# Mutating a nanobody against ribosomal protein bS20

The starting design was a 126-residue nanobody modelled against a mostly helical surface of bS20, a protein of the small ribosomal subunit from Candidatus Harrisonbacteria. All structures, and all judgments of whether a mutation strengthened, weakened or preserved binding, were computed rather than measured.

Target sequence: MITDSAKKAYRQSLRRRARNIERKTKLQKTIKGYKALVVAKKMEEAAKALPNLYAIIDKTAKVGIIKENKANRLKSRLTHLLGSKS

Starting nanobody: QVQLVESGGGLVQAGGSLRLSCAVSGRISSIALLGWFRQAPGKEREFVATIITSDGRLLYADSVKGRFTISRDTAKNMVFLQMNSLKIEDTALYYCAVFSTSGDPFSPGYINYSYWGQGTQVTVSS

Backbone model:
């Protein structure tokens, strides 16, 4: 017999999984959007987007979806793109 | 309330040096990134140098690497740009910028701020 506490725990686990999927998706979309701005040479818009990108990366690492070292490398590589001339 | 004030610009001969300063006043929570940008006449604003506050990493545009040095005095809320071996193409209006965030980026209360100074002119003559 499934208890009310077990039903609640199961529903909470599904919501956590959904949140993690949303976070991964938002991270990927935010990176893609930022890179598109750099490719289009919209450097001011890219710079304005960078703090939001950092906050998403840091939160994604804080909740354990990516490792802290991966988060630091990602931020470094993405910021380096602001220095590209083309 | 928040104010960024650049200083140290001027006219300098090619090969010379200048040191830019940026005084940051007012309350800025959770600074994510701070640095220098520049805009030459008829061109878009471009990245020059930045400090990533989470790990202290310094990043430079390829065009200034080896010639410019960014630094920060956190206690005095100052950001500096030492510019050596200046070239005519370094002529631009130089802006200090600070980027901060507030709140959880996955929640409705998330706020994202950018702060820019009015700029200081650097003119490099031959």
């Amino acid at each position: 017999m499934i208890t009310d506490s077990a039903k609640k725990a199961y529903r909470q686990s599904l919501r956590r999984r959904a949140r993690n999927i949303e976070r991964k998706t938002k991270l990927q979309k935010t990176i893609k959007g930022y890179k598109a701005l750099v490719v289009a040479k919209k450097m001011e818009e890219a710079a304005k987007a960078l703090p939001n990108l950092y906050a998403i990366i840091d939160k994604t690492a804080k909740v354990g979806i990516i490792k802290e070292n991966k988060a630091n490398r990602l931020k470094s590589r993405l910021t380096h793109l602001l220095g590209s001339k083309s | 309330q928040v104010q960024l004030v650049e200083s140290g610009g001027g006219l300098v001969q090619a090969g010379g040096s200048l040191r830019l300063s940026c005084a940051v006043s007012g309350r800025i929570s959770s600074i994510a990134l701070l640095g220098w940008f520049r805009q030459a006449p008829g061109k878009e604003r471009e990245f020059v140098a930045t400090i990533i506050t989470s790990d202290g990493r310094l990043l430079y545009a390829d065009s200034v690497k080896g010639r410019f040095t960014i630094s920060r005095d956190t206690a005095k809320n100052m950001v500096f740009l030492q510019m050596n071996s200046l070239k005519i193409e370094d002529t631009a209006l130089y802006y200090c910028a600070v980027f901060s965030t507030s709140g959880d980026p996955f929640s409705p209360g998330y706020i994202n701020y950018s702060y820019w100074g009015q700029g200081t002119q650097v003119t490099v003559s031959s």

Numbering runs sequentially along each chain and follows no antibody scheme.

The binder's CDR3 loop laid F99, T101, P105, F106 and Y110 along the target from A47 to K59, also reaching target R23 and K26. L33 in CDR1 and I52 in CDR2 met target Y54, while other CDR2 residues touched target K75, S76 and T79. The framework took part too, with F37 against target A47 and F47 against target L82 and G83. Salt bridges joined binder R45 to target E44 and binder D104 to target K59.

Each mutant was made from the best design so far.

## Y110D

For the Y110D mutant, the predicted strength of binding shrank. In CDR3, Y110 had hydrogen-bonded to target N52 and rested against both N52 and A55. With aspartate there, the binder could not be placed reliably. A short, charged side chain was probably a poor substitute for a ring covering the helix surface, and the mutation was dropped.

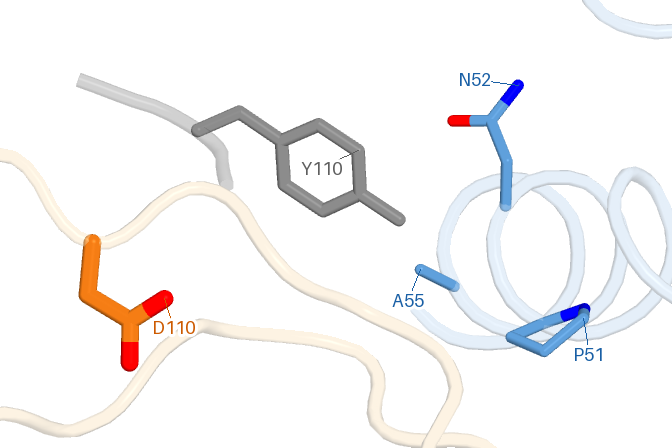
Y110D laid onto the earlier pose, with the old side chain in gray, the new one in orange and target P51, N52 and A55 in blue. In every panel, a dashed line is a polar contact in that particular model; the text follows the consensus of the predictions, so the two can differ.

## F99Y

F99Y was roughly neutral for predicted binding. F99 in CDR3 had touched target A47, K48 and P51, whereas tyrosine kept only P51. Elsewhere, binder R57 gained a hydrogen bond to target Y54 and binder L59 reached target L82, while binder D104 stopped packing against target K59. These shifts may have cancelled out, and phenylalanine stayed.

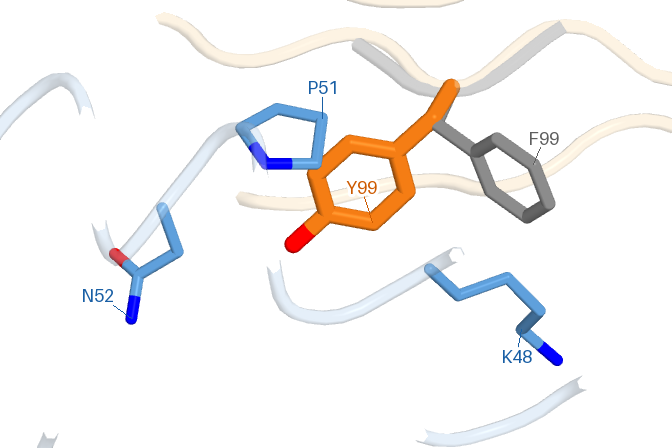
F99Y near target K48, P51 and N52, with the old binder laid onto the new pose.

## P105Q

With P105Q in place, the target was predicted to be engaged less well than by the starting design. P105 in CDR3 had nestled against target A55, I56 and K59, its backbone hydrogen-bonded to target K26. The mutant had no dependable pose and was discarded. Proline restricts the backbone and offers a compact nonpolar ring, so flexible, polar glutamine may have cost both shape and packing.

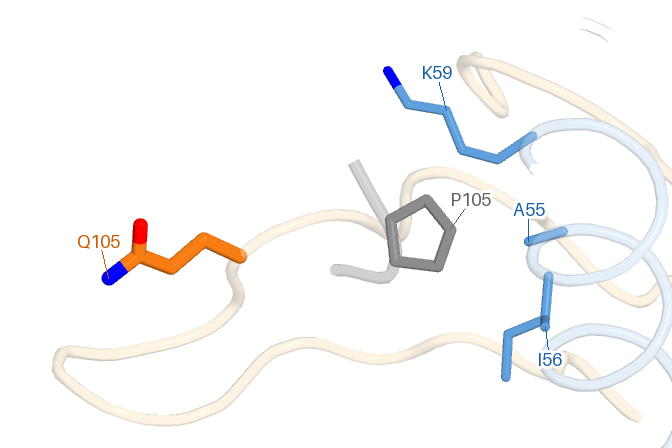
P105Q laid onto the earlier pose beside target A55, I56 and K59.

## I52Y

Mutant I52Y had a computed affinity similar to that of the best design so far. I52 in CDR2 had leaned on target Y54. Tyrosine kept that contact and reached target L50, but binder L33 lost its own contact with L50. The larger side chain seemed to take over a neighbour's job without adding much, and it was not adopted.

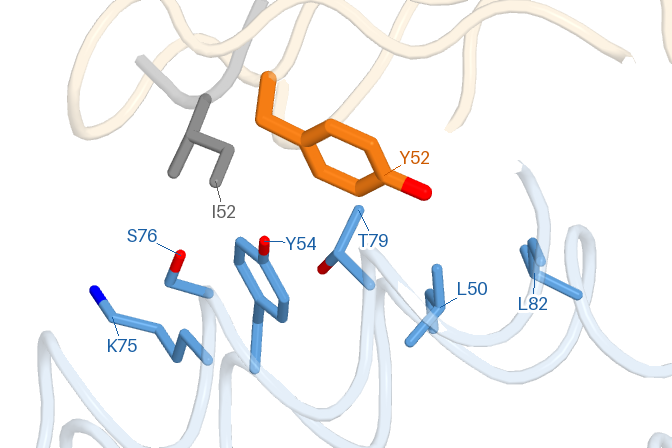
I52Y among target L50, Y54, K75, S76, T79 and L82.

## D104E

The verdict on D104E was a predicted impairment of binding. D104 in CDR3 had lain against target K59 and formed a salt bridge with it. Glutamate preserved the charge, yet no convincing complex emerged. Its extra methylene may have put the carboxylate out of position or disturbed the loop, so even this conservative swap was left behind.

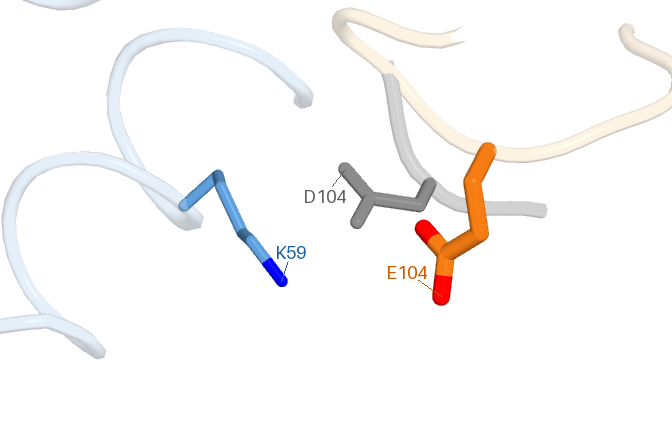
D104E beside target K59.

## Y110N

Modelled binding weakened for the Y110N mutant. Asparagine could in principle have hydrogen-bonded to target N52 as tyrosine had, but the binder's placement became uncertain. Since neutral asparagine and charged aspartate both fared worse, the likelier common cause was loss of the ring over target N52 and A55. The mutation was not kept.

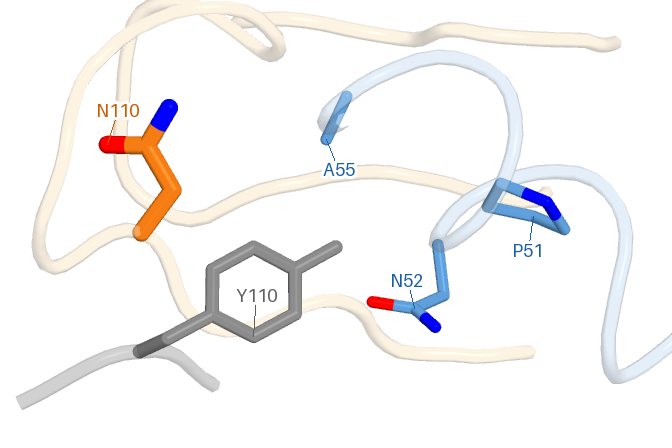
Y110N laid onto the earlier pose near target P51, N52 and A55.

## F106I

F106I was a loss for predicted binding. F106 in CDR3 had sat among target R23, K26, I56 and K59. Arginine and lysine have long hydrocarbon stems beneath their charged tips, and these can cradle an aromatic ring. Isoleucine, though hydrophobic, was probably too short and differently shaped to span them. It gave no trustworthy pose, and phenylalanine remained.

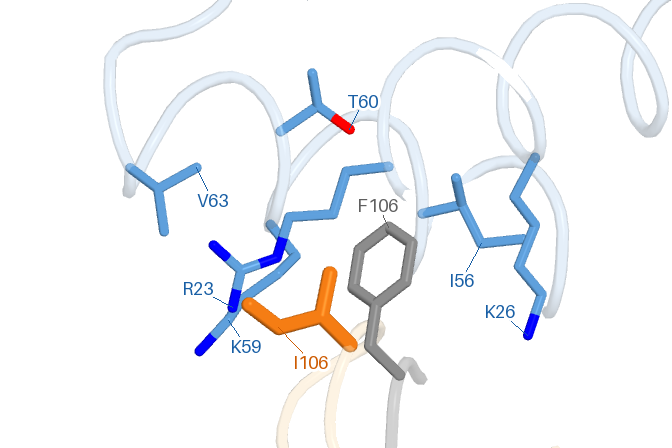
F106I laid onto the earlier pose among target R23, K26, I56, K59, T60 and V63.

## D104W

Carrying D104W, the nanobody was expected to hold the target less well than the starting design did. Tryptophan removed the charge that had paired with target K59 and added considerable bulk, leaving the binding geometry unresolved. Together with D104E, this suggested that aspartate's short reach mattered, perhaps alongside its charge. D104 was retained.

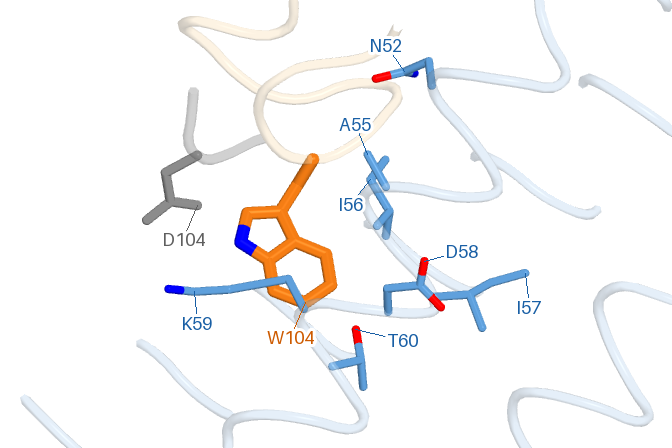
D104W laid onto the earlier pose beside target N52 and A55 through T60.

## I52D

Mutant I52D had lower predicted affinity than the best design so far. A carboxylate replaced the nonpolar side chain against target Y54, and no reliable arrangement was found. Covering a charge at an interface strips away its water, a cost that probably went unrepaid here. The starting design still stood.

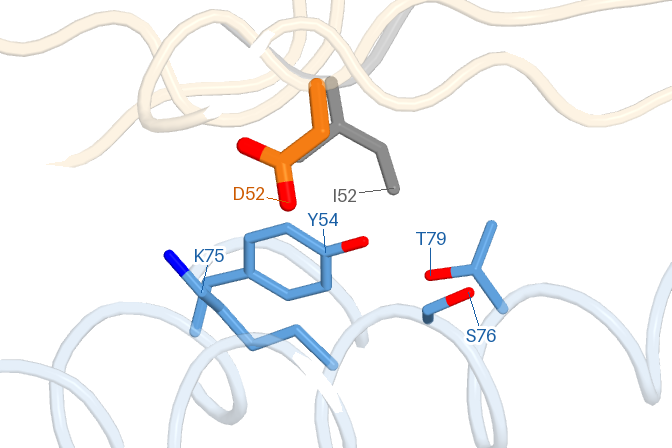
I52D near target Y54, K75, S76 and T79.

## T101V

T101V was judged an improved binder in the predictions. Threonine and valine have nearly the same shape, and both touched target P51 from this CDR3 position. Exchanging a hydroxyl for a methyl plausibly made a better match to the nonpolar proline ring.

The interface also adjusted elsewhere. Binder F47 met target A47, binder L59 met target L82, and binder R57 hydrogen-bonded to target Y54, while binder F99 let go of target P51. The R57 and L59 contacts had also appeared with the neutral F99Y, so they were unlikely to be the whole explanation. The T101V mutant became the best design so far.

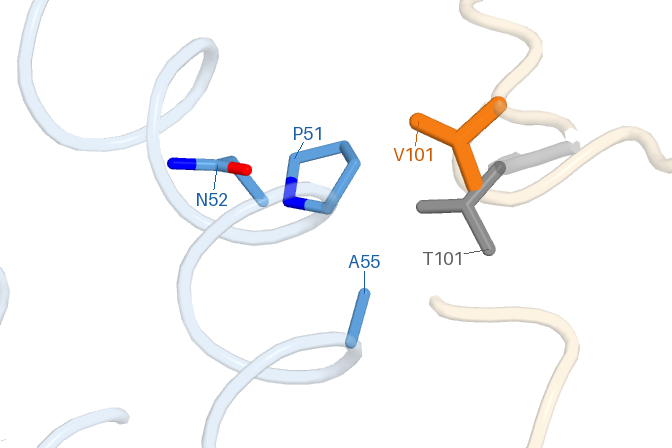
T101V beside target P51, N52 and A55.

## L33V

For the L33V mutant, predicted binding fell sharply relative to the T101V design. In that design, L33 in CDR1 had pressed against target L50 and P51. Valine is one carbon smaller and branches next to the backbone, so it may have fallen short of this nonpolar patch. The mutant could not be positioned with confidence and was set aside.

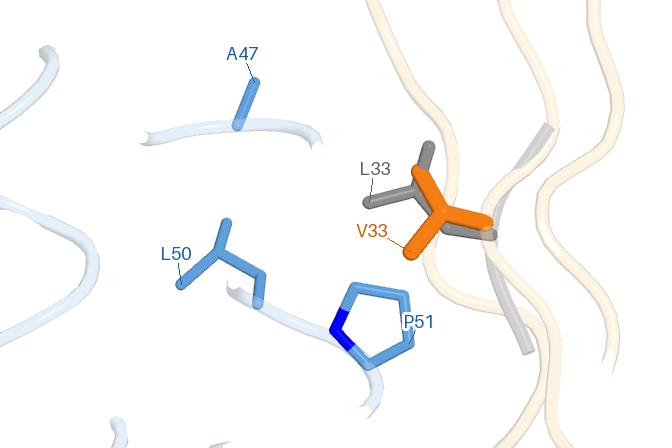
L33V laid onto the earlier pose near target A47, L50 and P51.

## I52E

I52E was a large loss for modelled binding. Isoleucine's contact with target Y54 gave way to an uncertain pose, as it had with aspartate. Both acids fared badly while tyrosine was tolerated, which suggested that this site accepted extra size more readily than negative charge. Isoleucine stayed.

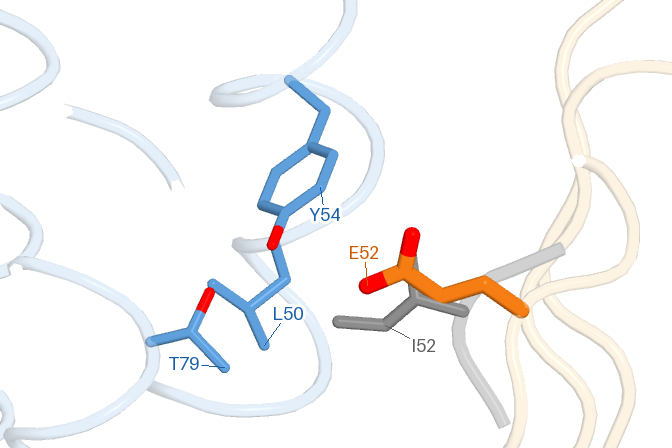
I52E laid onto the earlier pose near target L50, Y54 and T79.

## F99P

With F99P in place, predicted engagement of the target was far poorer than for the best design so far. F99 had been resting on target K48, and the mutant yielded no credible complex. Proline removed the aromatic ring and also constrained the backbone near the base of CDR3. Either effect could have been responsible, and the mutation was rejected.

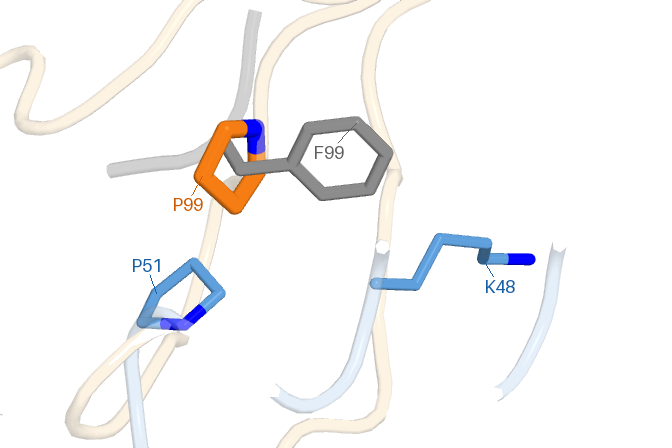
F99P laid onto the earlier pose beside target K48 and P51.

## Y110F

Mutant Y110F had higher computed affinity than the T101V design. Removing the hydroxyl ended the hydrogen bond to target N52, but the ring still lay against target N52 and A55. Binder F47 also lost its contact with target A47.

Read alongside Y110D and Y110N, this pointed to the ring as the useful part of tyrosine. An interface hydrogen bond replaces bonds to water, so it may contribute little overall. Y110F was carried forward with T101V.

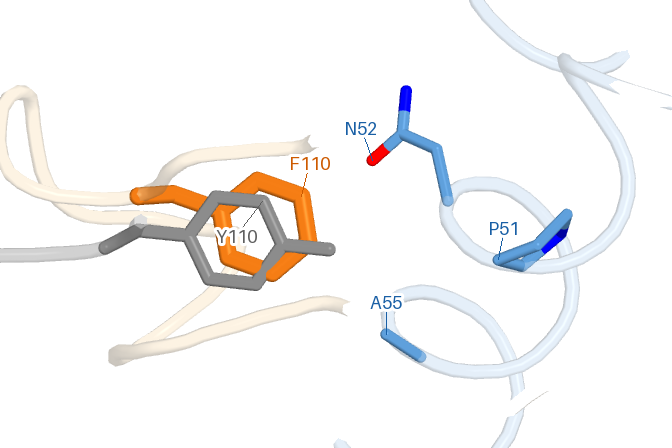
Y110F beside target P51, N52 and A55.

## S114N

The prediction for S114N was a severely impaired binder. S114 in CDR3 had made no consistent contact with the target, yet asparagine left the nanobody without a well-defined pose. The contacts did not explain this result, although an effect on loop shape was possible. Serine was kept.

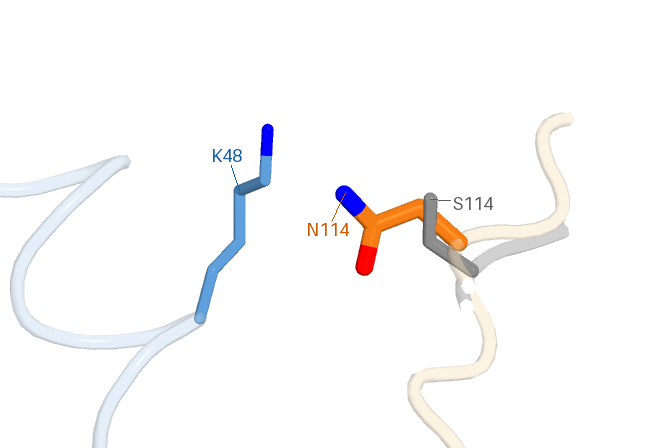
S114N laid onto the earlier pose, with target K48.

## F99Q

Expected binding strength dropped steeply for the F99Q mutant. Glutamine replaced the ring lying against target K48, and no secure placement followed. Unlike proline, it imposed no unusual backbone restriction. With tyrosine tolerated earlier and both nonaromatic replacements far worse, position 99 appeared to need an aromatic ring. The best design so far was unchanged.

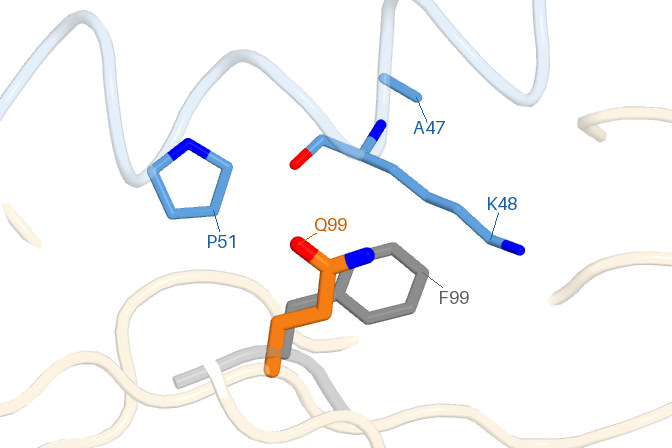
F99Q near target A47, K48 and P51.

## L58A

L58A was a gain for predicted binding. L58 in CDR2 had only grazed target S84, K85 and S86, and alanine still brushed S84 and K85. The clearer changes lay elsewhere. Binder I31 gained contacts with target P51 and A55, and binder L33 with target A47. Meanwhile binder A32, R45 and F47 stopped packing against target P51, E44 and M43, respectively.

The smaller side chain may have let the nanobody settle differently, though its own contacts did not account for the gain. L58A was kept.

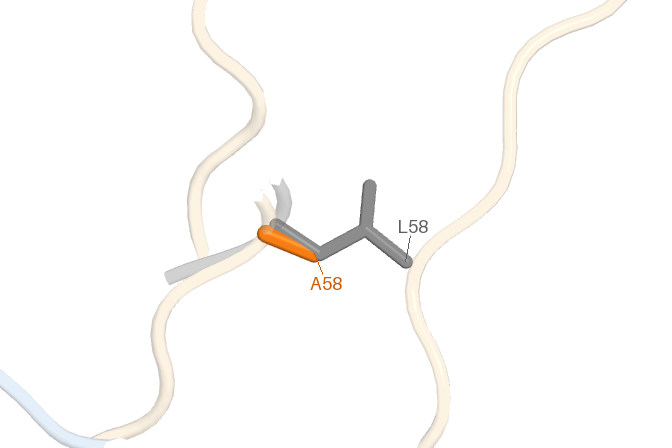
L58A, with no target residue close enough to be drawn.

## The resulting design: L58A, T101V and Y110F

The best design overall combined L58A, T101V and Y110F. It was predicted to bind far better than the starting nanobody, and its interface was modelled with confidence.

Final nanobody: QVQLVESGGGLVQAGGSLRLSCAVSGRISSIALLGWFRQAPGKEREFVATIITSDGRALYADSVKGRFTISRDTAKNMVFLQMNSLKIEDTALYYCAVFSVSGDPFSPGFINYSYWGQGTQVTVSS

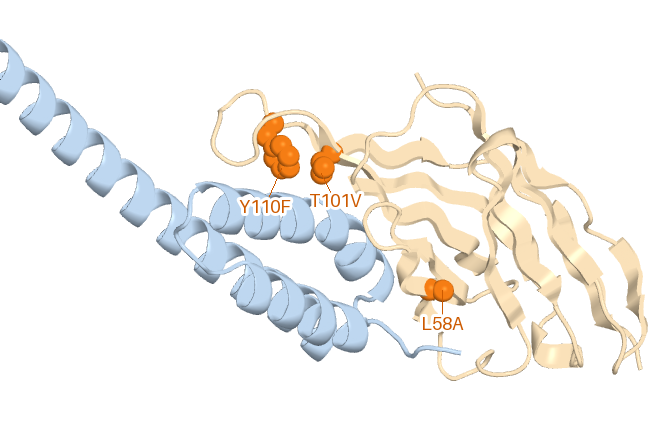
The whole final complex, with the target in pale blue, the binder in pale orange and the L58A, T101V and Y110F side chains as orange spheres.

## What this target wants from a binder

The predictions favored nonpolar cover for the target helix around L50, P51, N52 and A55. On the binder, that meant leucine rather than valine at 33, an aromatic ring at 99, valine at 101 and phenylalanine at 110. Against target L50 and Y54, binder position 52 accepted isoleucine or tyrosine.

Around target R23, K26, I56 and K59, the predictions favored the original CDR3 trio: D104 for a short salt-bridging side chain, P105 for compact packing and a backbone hydrogen bond, and F106 for a broad ring against the target's long side chains. Away from the main contacts, they preferred small residues, alanine at binder position 58 and serine at 114.

The final model also held polar links that were never tested by mutation. Binder R45 paired with target E44, binder D55 and R57 hydrogen-bonded to target Y54, and the backbone of binder Y60 bonded to that of target S84.

The binder changes to avoid, by these predictions, were acids at 52, glutamine for proline at 105, tryptophan at 104 and loss of the aromatic ring at 99, 106 or 110. Mild-looking swaps were not automatically safe either, since L33V, D104E and S114N all weakened modelled binding. At the central helix, the favored mutations kept a side chain's shape while removing its hydroxyl.